Researcher: The feature that stands out on this target is a glutamate in the middle of an exposed strand, with more acidic residues around it. The target is the molybdopterin synthase sulfur carrier subunit from Carboxydothermus, and the binder is an antibody Fv. What are the starting sequences?

Target: MSNISVQVKVDNFLLKNSLRLKACHEIVEVPELSSISTLLEIIGLNKDLISFVTVNGERKDLAYKLQENDVVAFYPYISGG

Starting antibody, heavy chain (HC) and light chain (LC): VH: QVQLVQSGAEVKKPGSSVKVSCKASGGTFRNHLTSWVRQAPGQGLEWMGWIVPIFGLINYAQKFQGRVIITADESSNTAYMELNSLKSEDTAVYYCAKSPRFYITSSPSSPSPYSEIWGQGTMVTVSS VL: DIVLTQTPLSLPVSLGDQASISCRSSQSLLNKFGINRLHWYLQKPGQSPKLLIYKASNRASGVPDRFSGSGSGTDFTLKISRVEAEDLGVYFCSQSFSKSGRTFGAGTKLELK

Modelled complex:
Amino acid sequence: MSNISVQVKVDNFLLKNSLRLKACHEIVEVPELSSISTLLEIIGLNKDLISFVTVNGERKDLAYKLQENDVVAFYPYISGG
Amino acid sequence: QVQLVQSGAEVKKPGSSVKVSCKASGGTFRNHLTSWVRQAPGQGLEWMGWIVPIFGLINYAQKFQGRVIITADESSNTAYMELNSLKSEDTAVYYCAKSPRFYITSSPSSPSPYSEIWGQGTMVTVSS
Amino acid sequence: DIVLTQTPLSLPVSLGDQASISCRSSQSLLNKFGINRLHWYLQKPGQSPKLLIYKASNRASGVPDRFSGSGSGTDFTLKISRVEAEDLGVYFCSQSFSKSGRTFGAGTKLELK
């Protein structure tokens, strides 16, 4: 068993556009060494909808390698702005 | 029913290399984590590394870093483990094991079902 | 490195007995989300290992309900409510918490008296 657990946070717009997420805050298992880009593939969320991402409150690029217990928040482009 | 069939037993000389194959029947390796574990005679289990082919992810145990190469061939549905610079201490049964798909959301109160499929093992004997 | 200590190393039983096997970890295996990264395997004589319990207490697919896992953090227990002949073999605990790799306990041999 070589998975890690991360918490994924999205708003309702991103939740609606995810193939596998069931809630705006959800614990997801991914393989060790997975990037944020890999996480997006796993949850079925198109990276083109993402304005930026934070891990434990700090902005990270999509190549960031996830760690056990990470809290990953995805933010869409701001509507109207 | 998925089965993992490994290549046959091998006798090797010190300093040589061995490449063990692990073929999946009725399933695939692409979307799965595949691990390699060995067991020396009368000893416990020792993890060697794993691969997740779809993402190109590979991890090796520190003890084997630089000597082990783990690969997968999607067209033949076969995983491989190659161990180089063999020593007598490398005499062991080598196992492949396939985890379920990793696209599983989990929670502490409602864990996803899980099973693991192991190959039959490949005896590698290193002697002069 | 995370060390797993199993006790006992040998457990003689009669068929129908209850059996209990302990695994103690040198570090907590519990993550922030309440998941214990501790697993149990059975290796029958002449066979490859088989996963029994994952994440401390969850039975793997096809595992009979006479097998149960419990514990959290550093102390874990595998119980067999009524030992059957097909349950004989060596039981290993395993951890998947450490970034430096997985480890296995030394094993507990369940054998007839």

Modeller: That glutamate is target Glu29. In the starting model, LC Arg37 and LC Lys55 both form salt bridges with it. Around it, HC Phe55 lies on target Thr38, Glu41 and Ile42, while LC Phe33 covers target Ser5, Val6, Gln7, Ile27 and Asn69. Antibody residues are numbered straight along each chain. Structures and changes in binding alike are computed predictions; none has been measured.

Researcher: The first trial pairs LC Asn31Ala, in CDR-L1, with LC Arg102Pro, in CDR-L3. How does it fare?

Modeller: The pair is predicted to diminish binding greatly, so the parent stays. In the parent, Asn31 hydrogen-bonds to target Glu68, and Arg102 hydrogen-bonds to target Ser2 and the backbone of Met1. The variant can't be placed reliably, so its new contacts are unreadable. Neither Ala nor Pro has a side chain that can hydrogen-bond, which probably matters, but the two losses can't be separated.

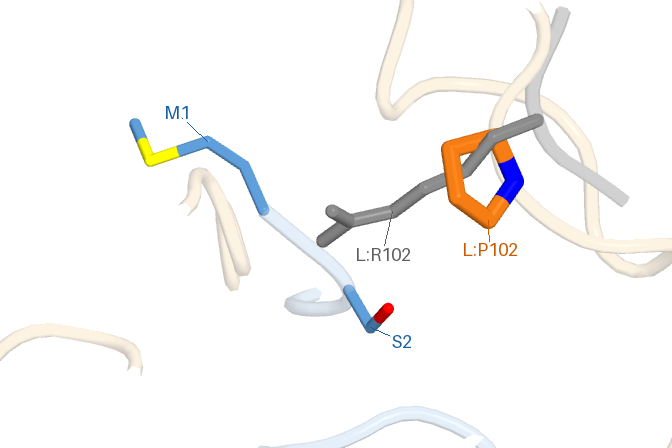
LC Arg102Pro, with the variant laid onto the earlier design's pose: old side chain gray, new one orange, target Met1 and Ser2 blue. Only one of the repeated predictions is pictured each time, with dashes for its possible hydrogen bonds; the discussion ignores those that don't recur across predictions.

Researcher: Next come HC Ser109Tyr, in CDR-H3, and LC Phe97Leu, in CDR-L3. One adds a ring and the other removes one. What happens?

Modeller: Predicted affinity increases, and both mutations pass into the parent. HC residue 109 has no lasting contact with the target as Ser or as Tyr. LC Phe97 only grazes target Glu68, whereas Leu97 rests firmly against it. Elsewhere, HC Phe102 swaps target Pro31 for Arg20, and LC Ser96 loses a hydrogen bond to the Met1 backbone. These mixed changes don't clearly explain the gain, nor show which mutation brings it.

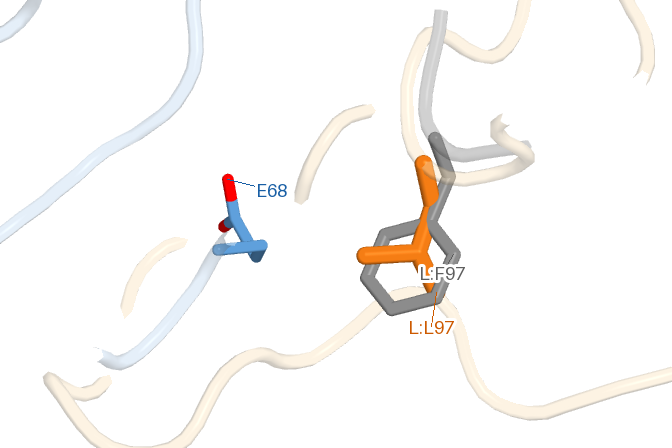
LC Phe97Leu beside target Glu68.

Researcher: What about HC Phe55Gln, in CDR-H2, together with HC Ile104Lys, in CDR-H3? Both put a polar side chain where a greasy one was.

Modeller: The calculation strongly disfavors this pair, and the parent is unchanged. There, Phe55 covers target Pro31 and Thr38, while Ile104 sits against target Arg20 and Val28. No trustworthy placement emerges for the variant. A likely factor is the loss of greasy surface, with Lys also bringing a positive charge towards Arg20. The trial doesn't say which mutation costs more.

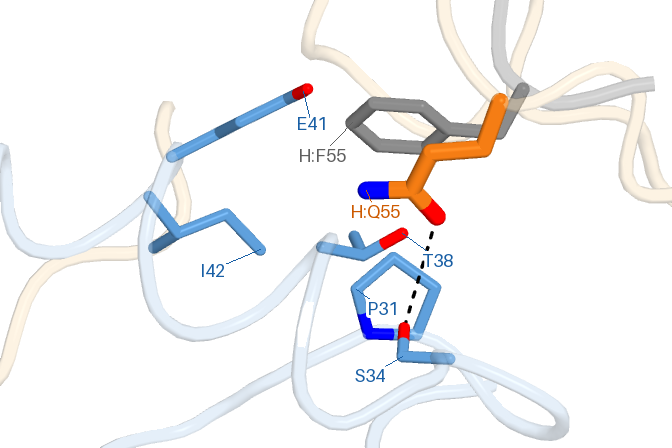
HC Phe55Gln with target Pro31, Ser34, Thr38, Glu41 and Ile42.

Researcher: LC Lys32Phe is a single mutation in CDR-L1, trading a charge for an aromatic ring. Is it tolerated?

Modeller: No, the modelled interface deteriorates badly, and Lys32 is kept. In the parent, its backbone hydrogen-bonds to target Asn69 and its side chain lies nearby. The new pose is too uncertain to read. Phe still has a backbone, so that bond alone doesn't explain the result. The lost positive charge may count, since Asn69 lies between the acidic target residues Glu68 and Asp70.

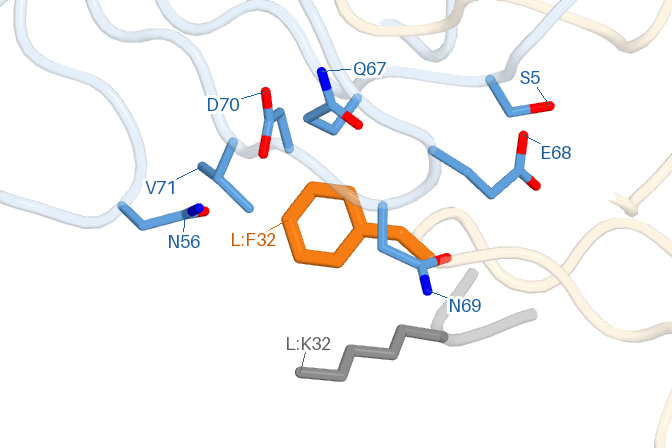
LC Lys32Phe, with the variant laid onto the earlier design's pose, near target Ser5, Asn56, Gln67, Glu68, Asn69, Asp70 and Val71.

Researcher: One position along, LC Phe33Leu keeps the side chain greasy but removes the ring. Does that suffice?

Modeller: It is expected to reduce affinity sharply, so Phe33 stays. In the parent, its ring reaches target Ser5, Val6, Gln7, Ile27, Asn69 and Val71, a broad patch for one side chain. With Leu, the model gives no dependable arrangement. Leu is smaller and has no flat ring, so it probably can't cover the same patch.

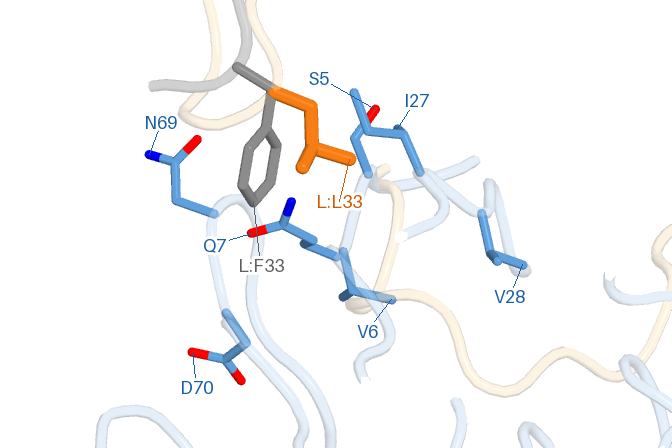
LC Phe33Leu with target Ser5, Val6, Gln7, Ile27, Val28, Asn69 and Asp70.

Researcher: HC Arg101Phe replaces a charged side chain in CDR-H3 with an aromatic one. What does the prediction say?

Modeller: This mutation is predicted to boost binding, and Phe101 joins the parent. Arg101 has no lasting contact with the target, but Phe101 settles on target Pro31 and Ile42. HC Asn59 also gains a hydrogen bond to target Glu32, and HC Tyr114 one to Glu29. In exchange, LC Arg37 loses its salt bridge with Glu29. A greasy ring suits Pro31 and Ile42 better than a charge does, which probably helps.

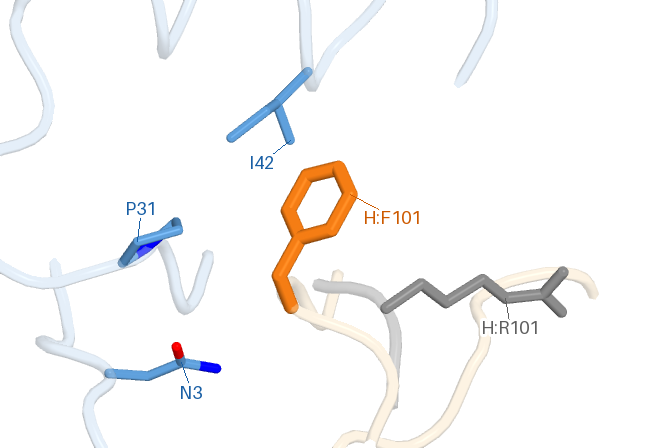
HC Arg101Phe with target Asn3, Pro31 and Ile42.

Researcher: Does the neighbouring ring matter too? This trial makes HC Phe102Leu and HC Ser107Leu, both in CDR-H3.

Modeller: Predicted affinity decreases, and neither mutation is kept. Phe102 lies across target Arg20 and Ile42 in the parent; Leu102 holds neither steadily. Leu107 does find Arg20, where Ser107 had nothing. Meanwhile HC Phe101 lets go of Ile42, and HC Asn59 loses its hydrogen bond to Glu32. The smaller side chain at 102 may leave a gap that Leu107 doesn't fill, though the pair can't be split here.

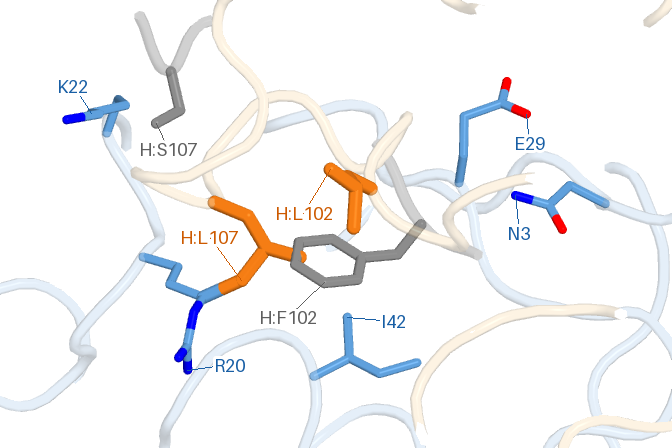
HC Phe102Leu and HC Ser107Leu with target Asn3, Arg20, Lys22, Glu29 and Ile42.

Researcher: HC Asn59Glu puts a negative charge in CDR-H2, on a target already rich in acids. What is the outcome?

Modeller: The calculation sees practically no difference, so the parent keeps Asn59. Asn59 hydrogen-bonds to target Glu32 and touches Leu33. Glu59 still touches Leu33 but brings its negative charge close to that of Glu32, which should be unfavorable. HC Trp50 loses a hydrogen bond to target Ser2 but gains contact with Leu33, and HC Leu33 meets Ser2. Such gains may offset the repulsion.

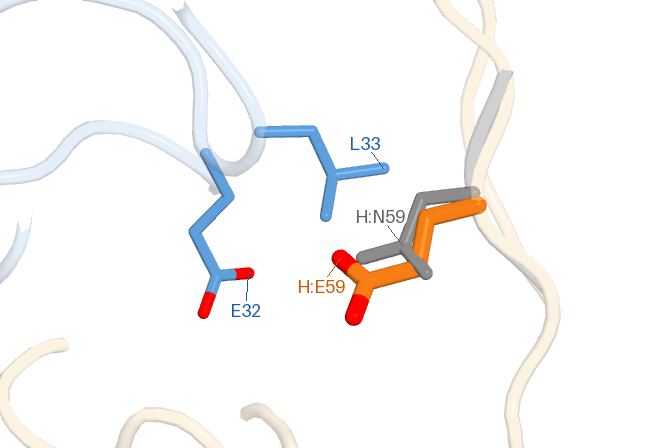
HC Asn59Glu beside target Glu32 and Leu33.

Researcher: HC Phe102Leu returns, now with HC Ile54Arg in CDR-H2. Does the new partner change the picture?

Modeller: Predicted binding is about level with the parent, which is retained. Arg54 makes only slight contact with target Glu41, where Ile54 had no steady partner. Leu102 merely brushes Ile42 and gives up Arg20. Hydrogen bonds from HC Asn59 to Glu32 and from HC Tyr114 to Glu29 disappear, while LC Arg37 regains its salt bridge with Glu29. Arg54's charge, opposite to that of Glu41, may compensate for the smaller residue at 102, but the pair leaves that open.

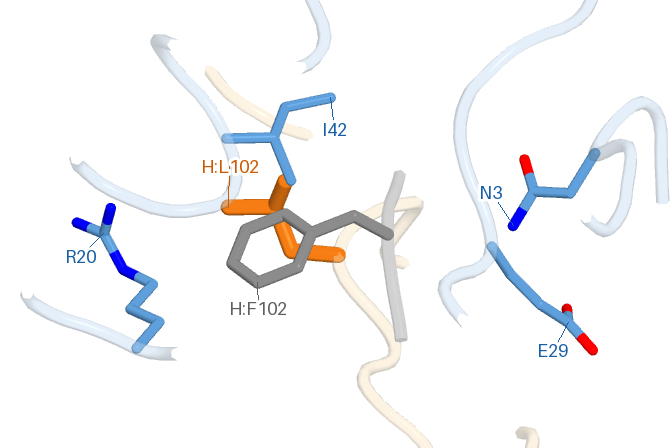
HC Phe102Leu with target Asn3, Arg20, Glu29 and Ile42.

Researcher: Now the light chain: LC Arg37Ile, in CDR-L1, with LC Ser98Arg, in CDR-L3. One charge goes and another arrives. What follows?

Modeller: A large drop in affinity is predicted, and the parent remains. Its Arg37 hydrogen-bonds to target Ser5 and the backbone of Asn3, and forms a salt bridge with Glu68. Ser98 has only a light touch on Glu32. The variant's position is unresolved. Ile can't replace hydrogen bonds or charge, a plausible cause, though Arg98's share is unknown.

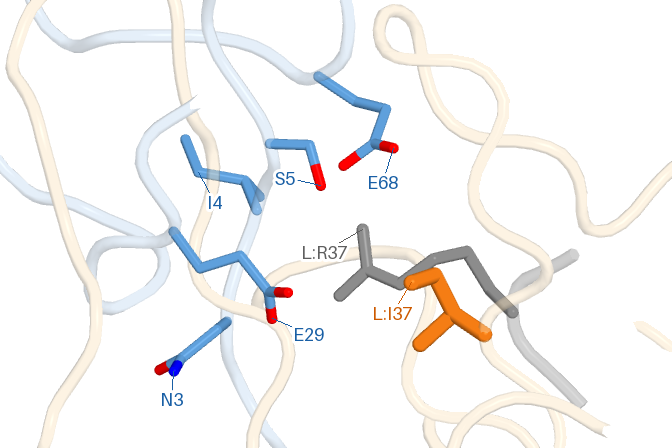
LC Arg37Ile, with the variant laid onto the earlier design's pose, near target Asn3, Ile4, Ser5, Glu29 and Glu68.

Researcher: HC Ile104Val is a very small mutation in CDR-H3. Can the site feel it?

Modeller: Apparently so: the modelled interface deteriorates, and Ile104 is kept. It rests on target Arg20 and Val28, whereas Val104 lies against Glu26 instead. HC Trp50 also loses its hydrogen bond to Ser2, and HC Tyr114 its close contact with Glu29. Val is smaller than Ile, so it probably fills this greasy spot less well.

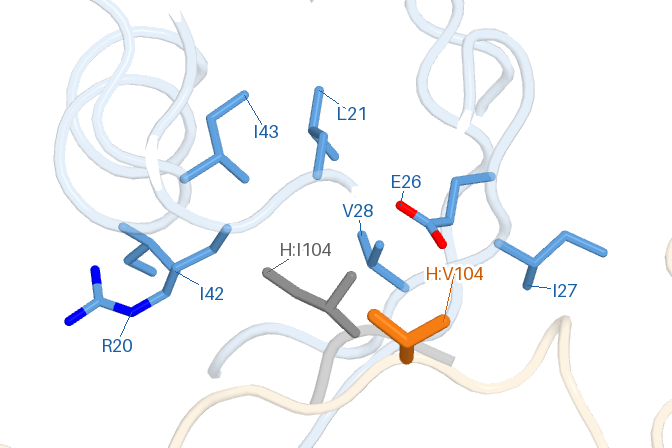
HC Ile104Val with target Arg20, Leu21, Glu26, Ile27, Val28, Ile42 and Ile43.

Researcher: HC Ile54Arg comes back, this time with LC Arg37Tyr. Can a neutral ring stand in for the charged side chain?

Modeller: The calculation favors the pair, and both mutations enter the parent. Tyr37 hydrogen-bonds to target Ser5, through both its side chain and its backbone, and to Glu68, which it also lies against. Arg54 again meets Glu41 only lightly. HC Trp50 loses contact with Pro31. Unlike Ile, Tyr has a hydroxyl group, so it can keep polar contacts here without a charge. How much each mutation contributes is not resolved.

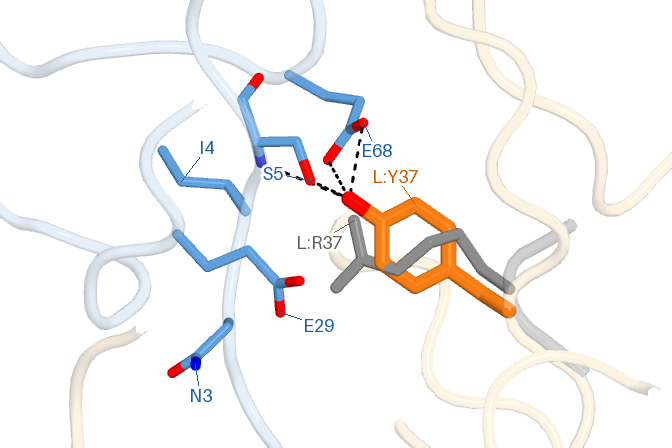
LC Arg37Tyr with target Asn3, Ile4, Ser5, Glu29 and Glu68.

Researcher: With Arg54 now in the parent, what does HC Phe102Leu do by itself?

Modeller: It is expected to reduce affinity, so Phe102 stays. Leu102 keeps Ile42 but loses Arg20. HC Tyr114 drops its hydrogen bond to Glu29, and LC Arg102 its contact with Met1; LC Lys99 gains a hydrogen bond to target Gln67. With no second mutation, the loss belongs to this change, and the likeliest reason is the missing bulk of the ring.

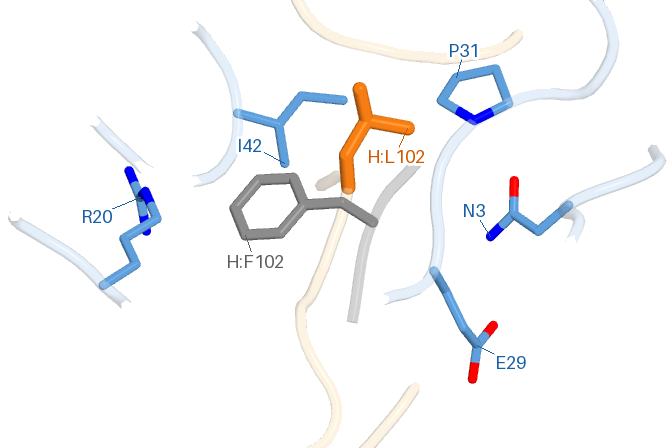
HC Phe102Leu with target Asn3, Arg20, Glu29, Pro31 and Ile42.

Researcher: LC Asn31Thr keeps a polar side chain in CDR-L1, and LC Ser96Leu adds a greasy one in CDR-L3. How does this pair do?

Modeller: It is predicted to diminish binding, and the parent is untouched. Thr31 still leans on target Glu68 but loses Asn31's hydrogen bond. Leu96 improves a faint contact with Met1. However, LC Tyr37 loses its hold on Glu68, and HC Trp50 its hydrogen bond to Ser2. Thr is shorter than Asn, which may explain the weaker grip on Glu68, but the two mutations remain entangled.

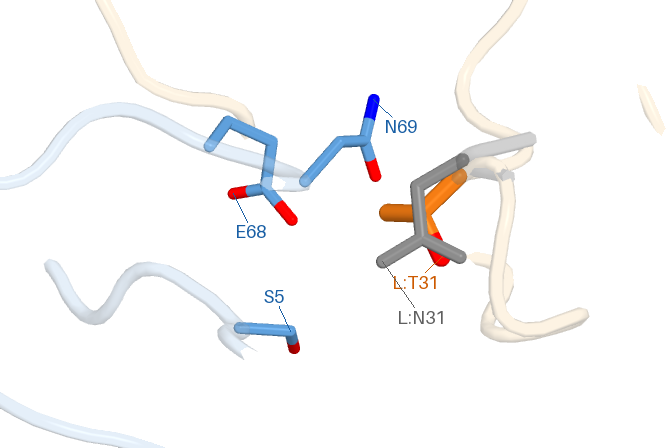
LC Asn31Thr with target Ser5, Glu68 and Asn69.

Researcher: HC Asn59Leu, in CDR-H2, and LC Arg102Leu, in CDR-L3, each swap a polar side chain for a greasy one. Is that acceptable?

Modeller: The pair is heavily disfavored by the calculation, and the parent holds. The antibody shifts on the target: Leu59 leaves Leu33 and only skims target Gly57, Glu58 and Arg59. Leu102 finds no stable partner, where Arg102 touches Met1 and hydrogen-bonds to Ser2. Leu can't make that bond, one probable reason, but the shift can't be pinned on either mutation.

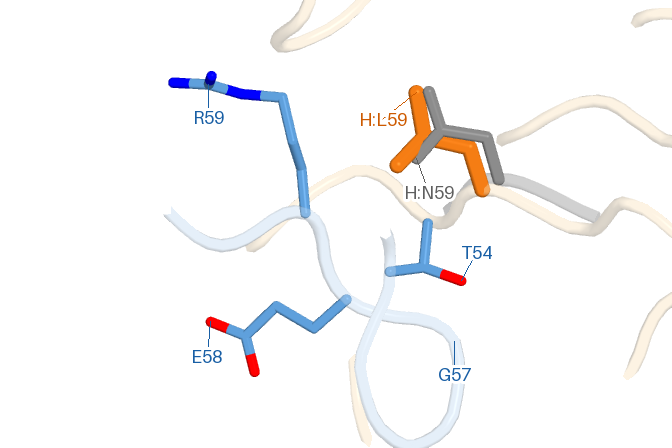
HC Asn59Leu, with the old binder laid onto the new pose, near target Thr54, Gly57, Glu58 and Arg59.

Researcher: Would a branched side chain work at 102? This trial has HC Phe102Ile with HC Glu116Asp, both in CDR-H3.

Modeller: Predicted affinity decreases, and both mutations are dropped. Ile102 still rests on Arg20 and Ile42, as Phe102 does. Asp116 loses Glu116's faint contact with Met1, and LC Arg102 also moves off Met1. These contacts explain little of the loss. Ile's lack of an aromatic ring may contribute, but that is uncertain with two mutations together.

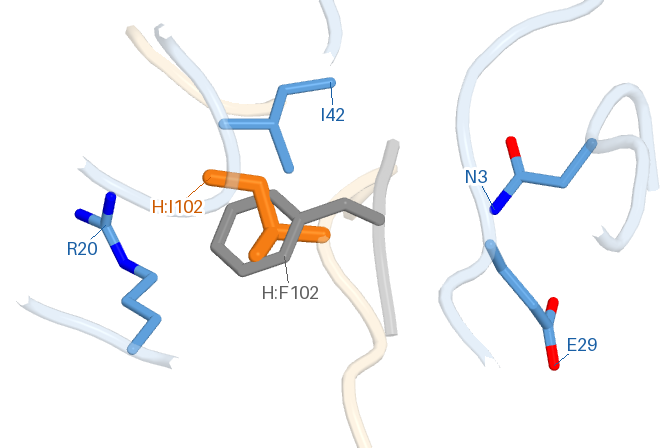
HC Phe102Ile with target Asn3, Arg20, Glu29 and Ile42.

Researcher: HC Thr105Gly and HC Tyr114Gln trim two side chains in CDR-H3. What do they cost?

Modeller: Almost nothing, by prediction: binding is about the same, and the parent stands. Thr105 hydrogen-bonds to the backbone of target Ile27 through its own backbone and its side chain; Gly105 keeps the backbone link. Gln114 still covers Met1 but loses Tyr114's hydrogen bond to Glu29. HC Ser106 also loses one to Glu26. The surviving backbone link may soften these losses.

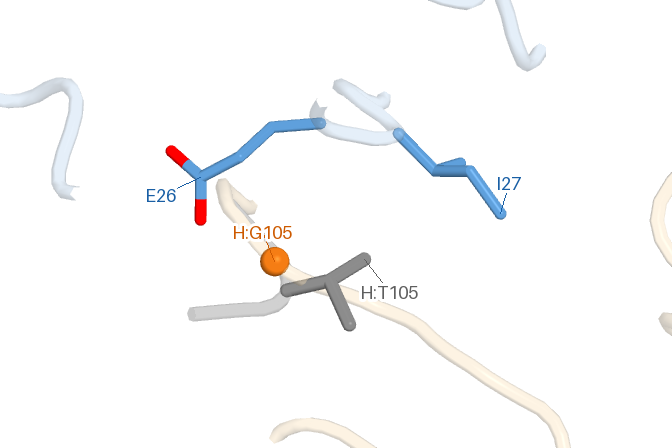
HC Thr105Gly with target Glu26 and Ile27.

Researcher: Finally for residue 102, a polar choice: HC Phe102Asn, with HC Ser99Val, also in CDR-H3. What is the result?

Modeller: The modelled interface gets worse, and the parent is kept. Asn102 has only a marginal contact with Ile42 and none with Arg20. Residue 99 hardly meets Met1 in either form. HC Tyr114 loses its hydrogen bond to Glu29, while HC Trp50 gains contact with Leu33. A small polar side chain probably suits greasy Ile42 poorly, though Val99 isn't tested separately.

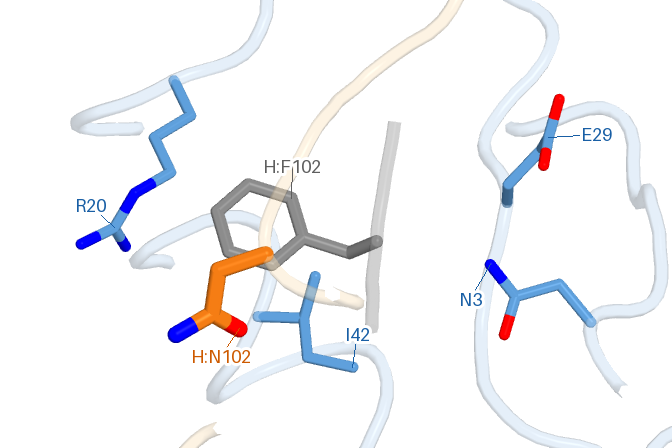
HC Phe102Asn with target Asn3, Arg20, Glu29 and Ile42.

Researcher: Which design comes out on top?

Modeller: The parent carrying HC Ile54Arg, HC Arg101Phe, HC Ser109Tyr, LC Arg37Tyr and LC Phe97Leu. Its predicted affinity is far better than that of the starting antibody.

Final antibody, heavy and light chains: VH: QVQLVQSGAEVKKPGSSVKVSCKASGGTFRNHLTSWVRQAPGQGLEWMGWIVPRFGLINYAQKFQGRVIITADESSNTAYMELNSLKSEDTAVYYCAKSPFFYITSSPYSPSPYSEIWGQGTMVTVSS VL: DIVLTQTPLSLPVSLGDQASISCRSSQSLLNKFGINYLHWYLQKPGQSPKLLIYKASNRASGVPDRFSGSGSGTDFTLKISRVEAEDLGVYFCSQSLSKSGRTFGAGTKLELK

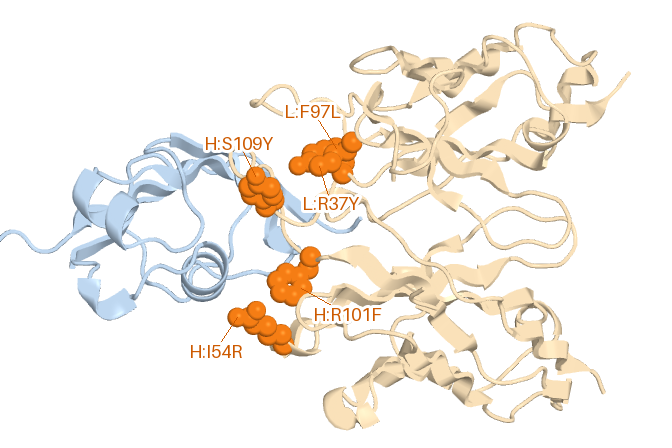
The whole final complex, with the target pale blue, the binder pale orange and the side chains that differ from the start shown as orange spheres.

Researcher: What, then, does this target want from a binder?

Modeller: The predictions favor aromatic rings over the greasy patch. Phe at HC 101 suits Pro31 and Ile42, and Phe at HC 102 suits Arg20 and Ile42. Leu alone at 102 is worse, Ile and Asn also lose in pairs, and only Leu alongside Arg54 breaks even. LC Phe33 should stay Phe, and HC Ile104 should stay Ile rather than Val. HC Phe55 also looks worth keeping, though it is tested only alongside Ile104Lys.

Researcher: And around the acids and the target's first residues?

Modeller: There the predictions favor side chains that hydrogen-bond or carry a positive charge. LC Lys32 is best kept. LC 37 seems to want a polar group reaching Ser5 and Glu68: Tyr does well, Ile badly, each in a pair. LC Asn31 for Glu68 and LC Arg102 for Met1 and Ser2 look valuable, again from paired evidence. HC 59 accepts Glu, and the trimmed pair at HC 105 and 114 is tolerated. The main things to avoid are shrinking the central rings and putting purely greasy side chains where the light chain makes its polar contacts.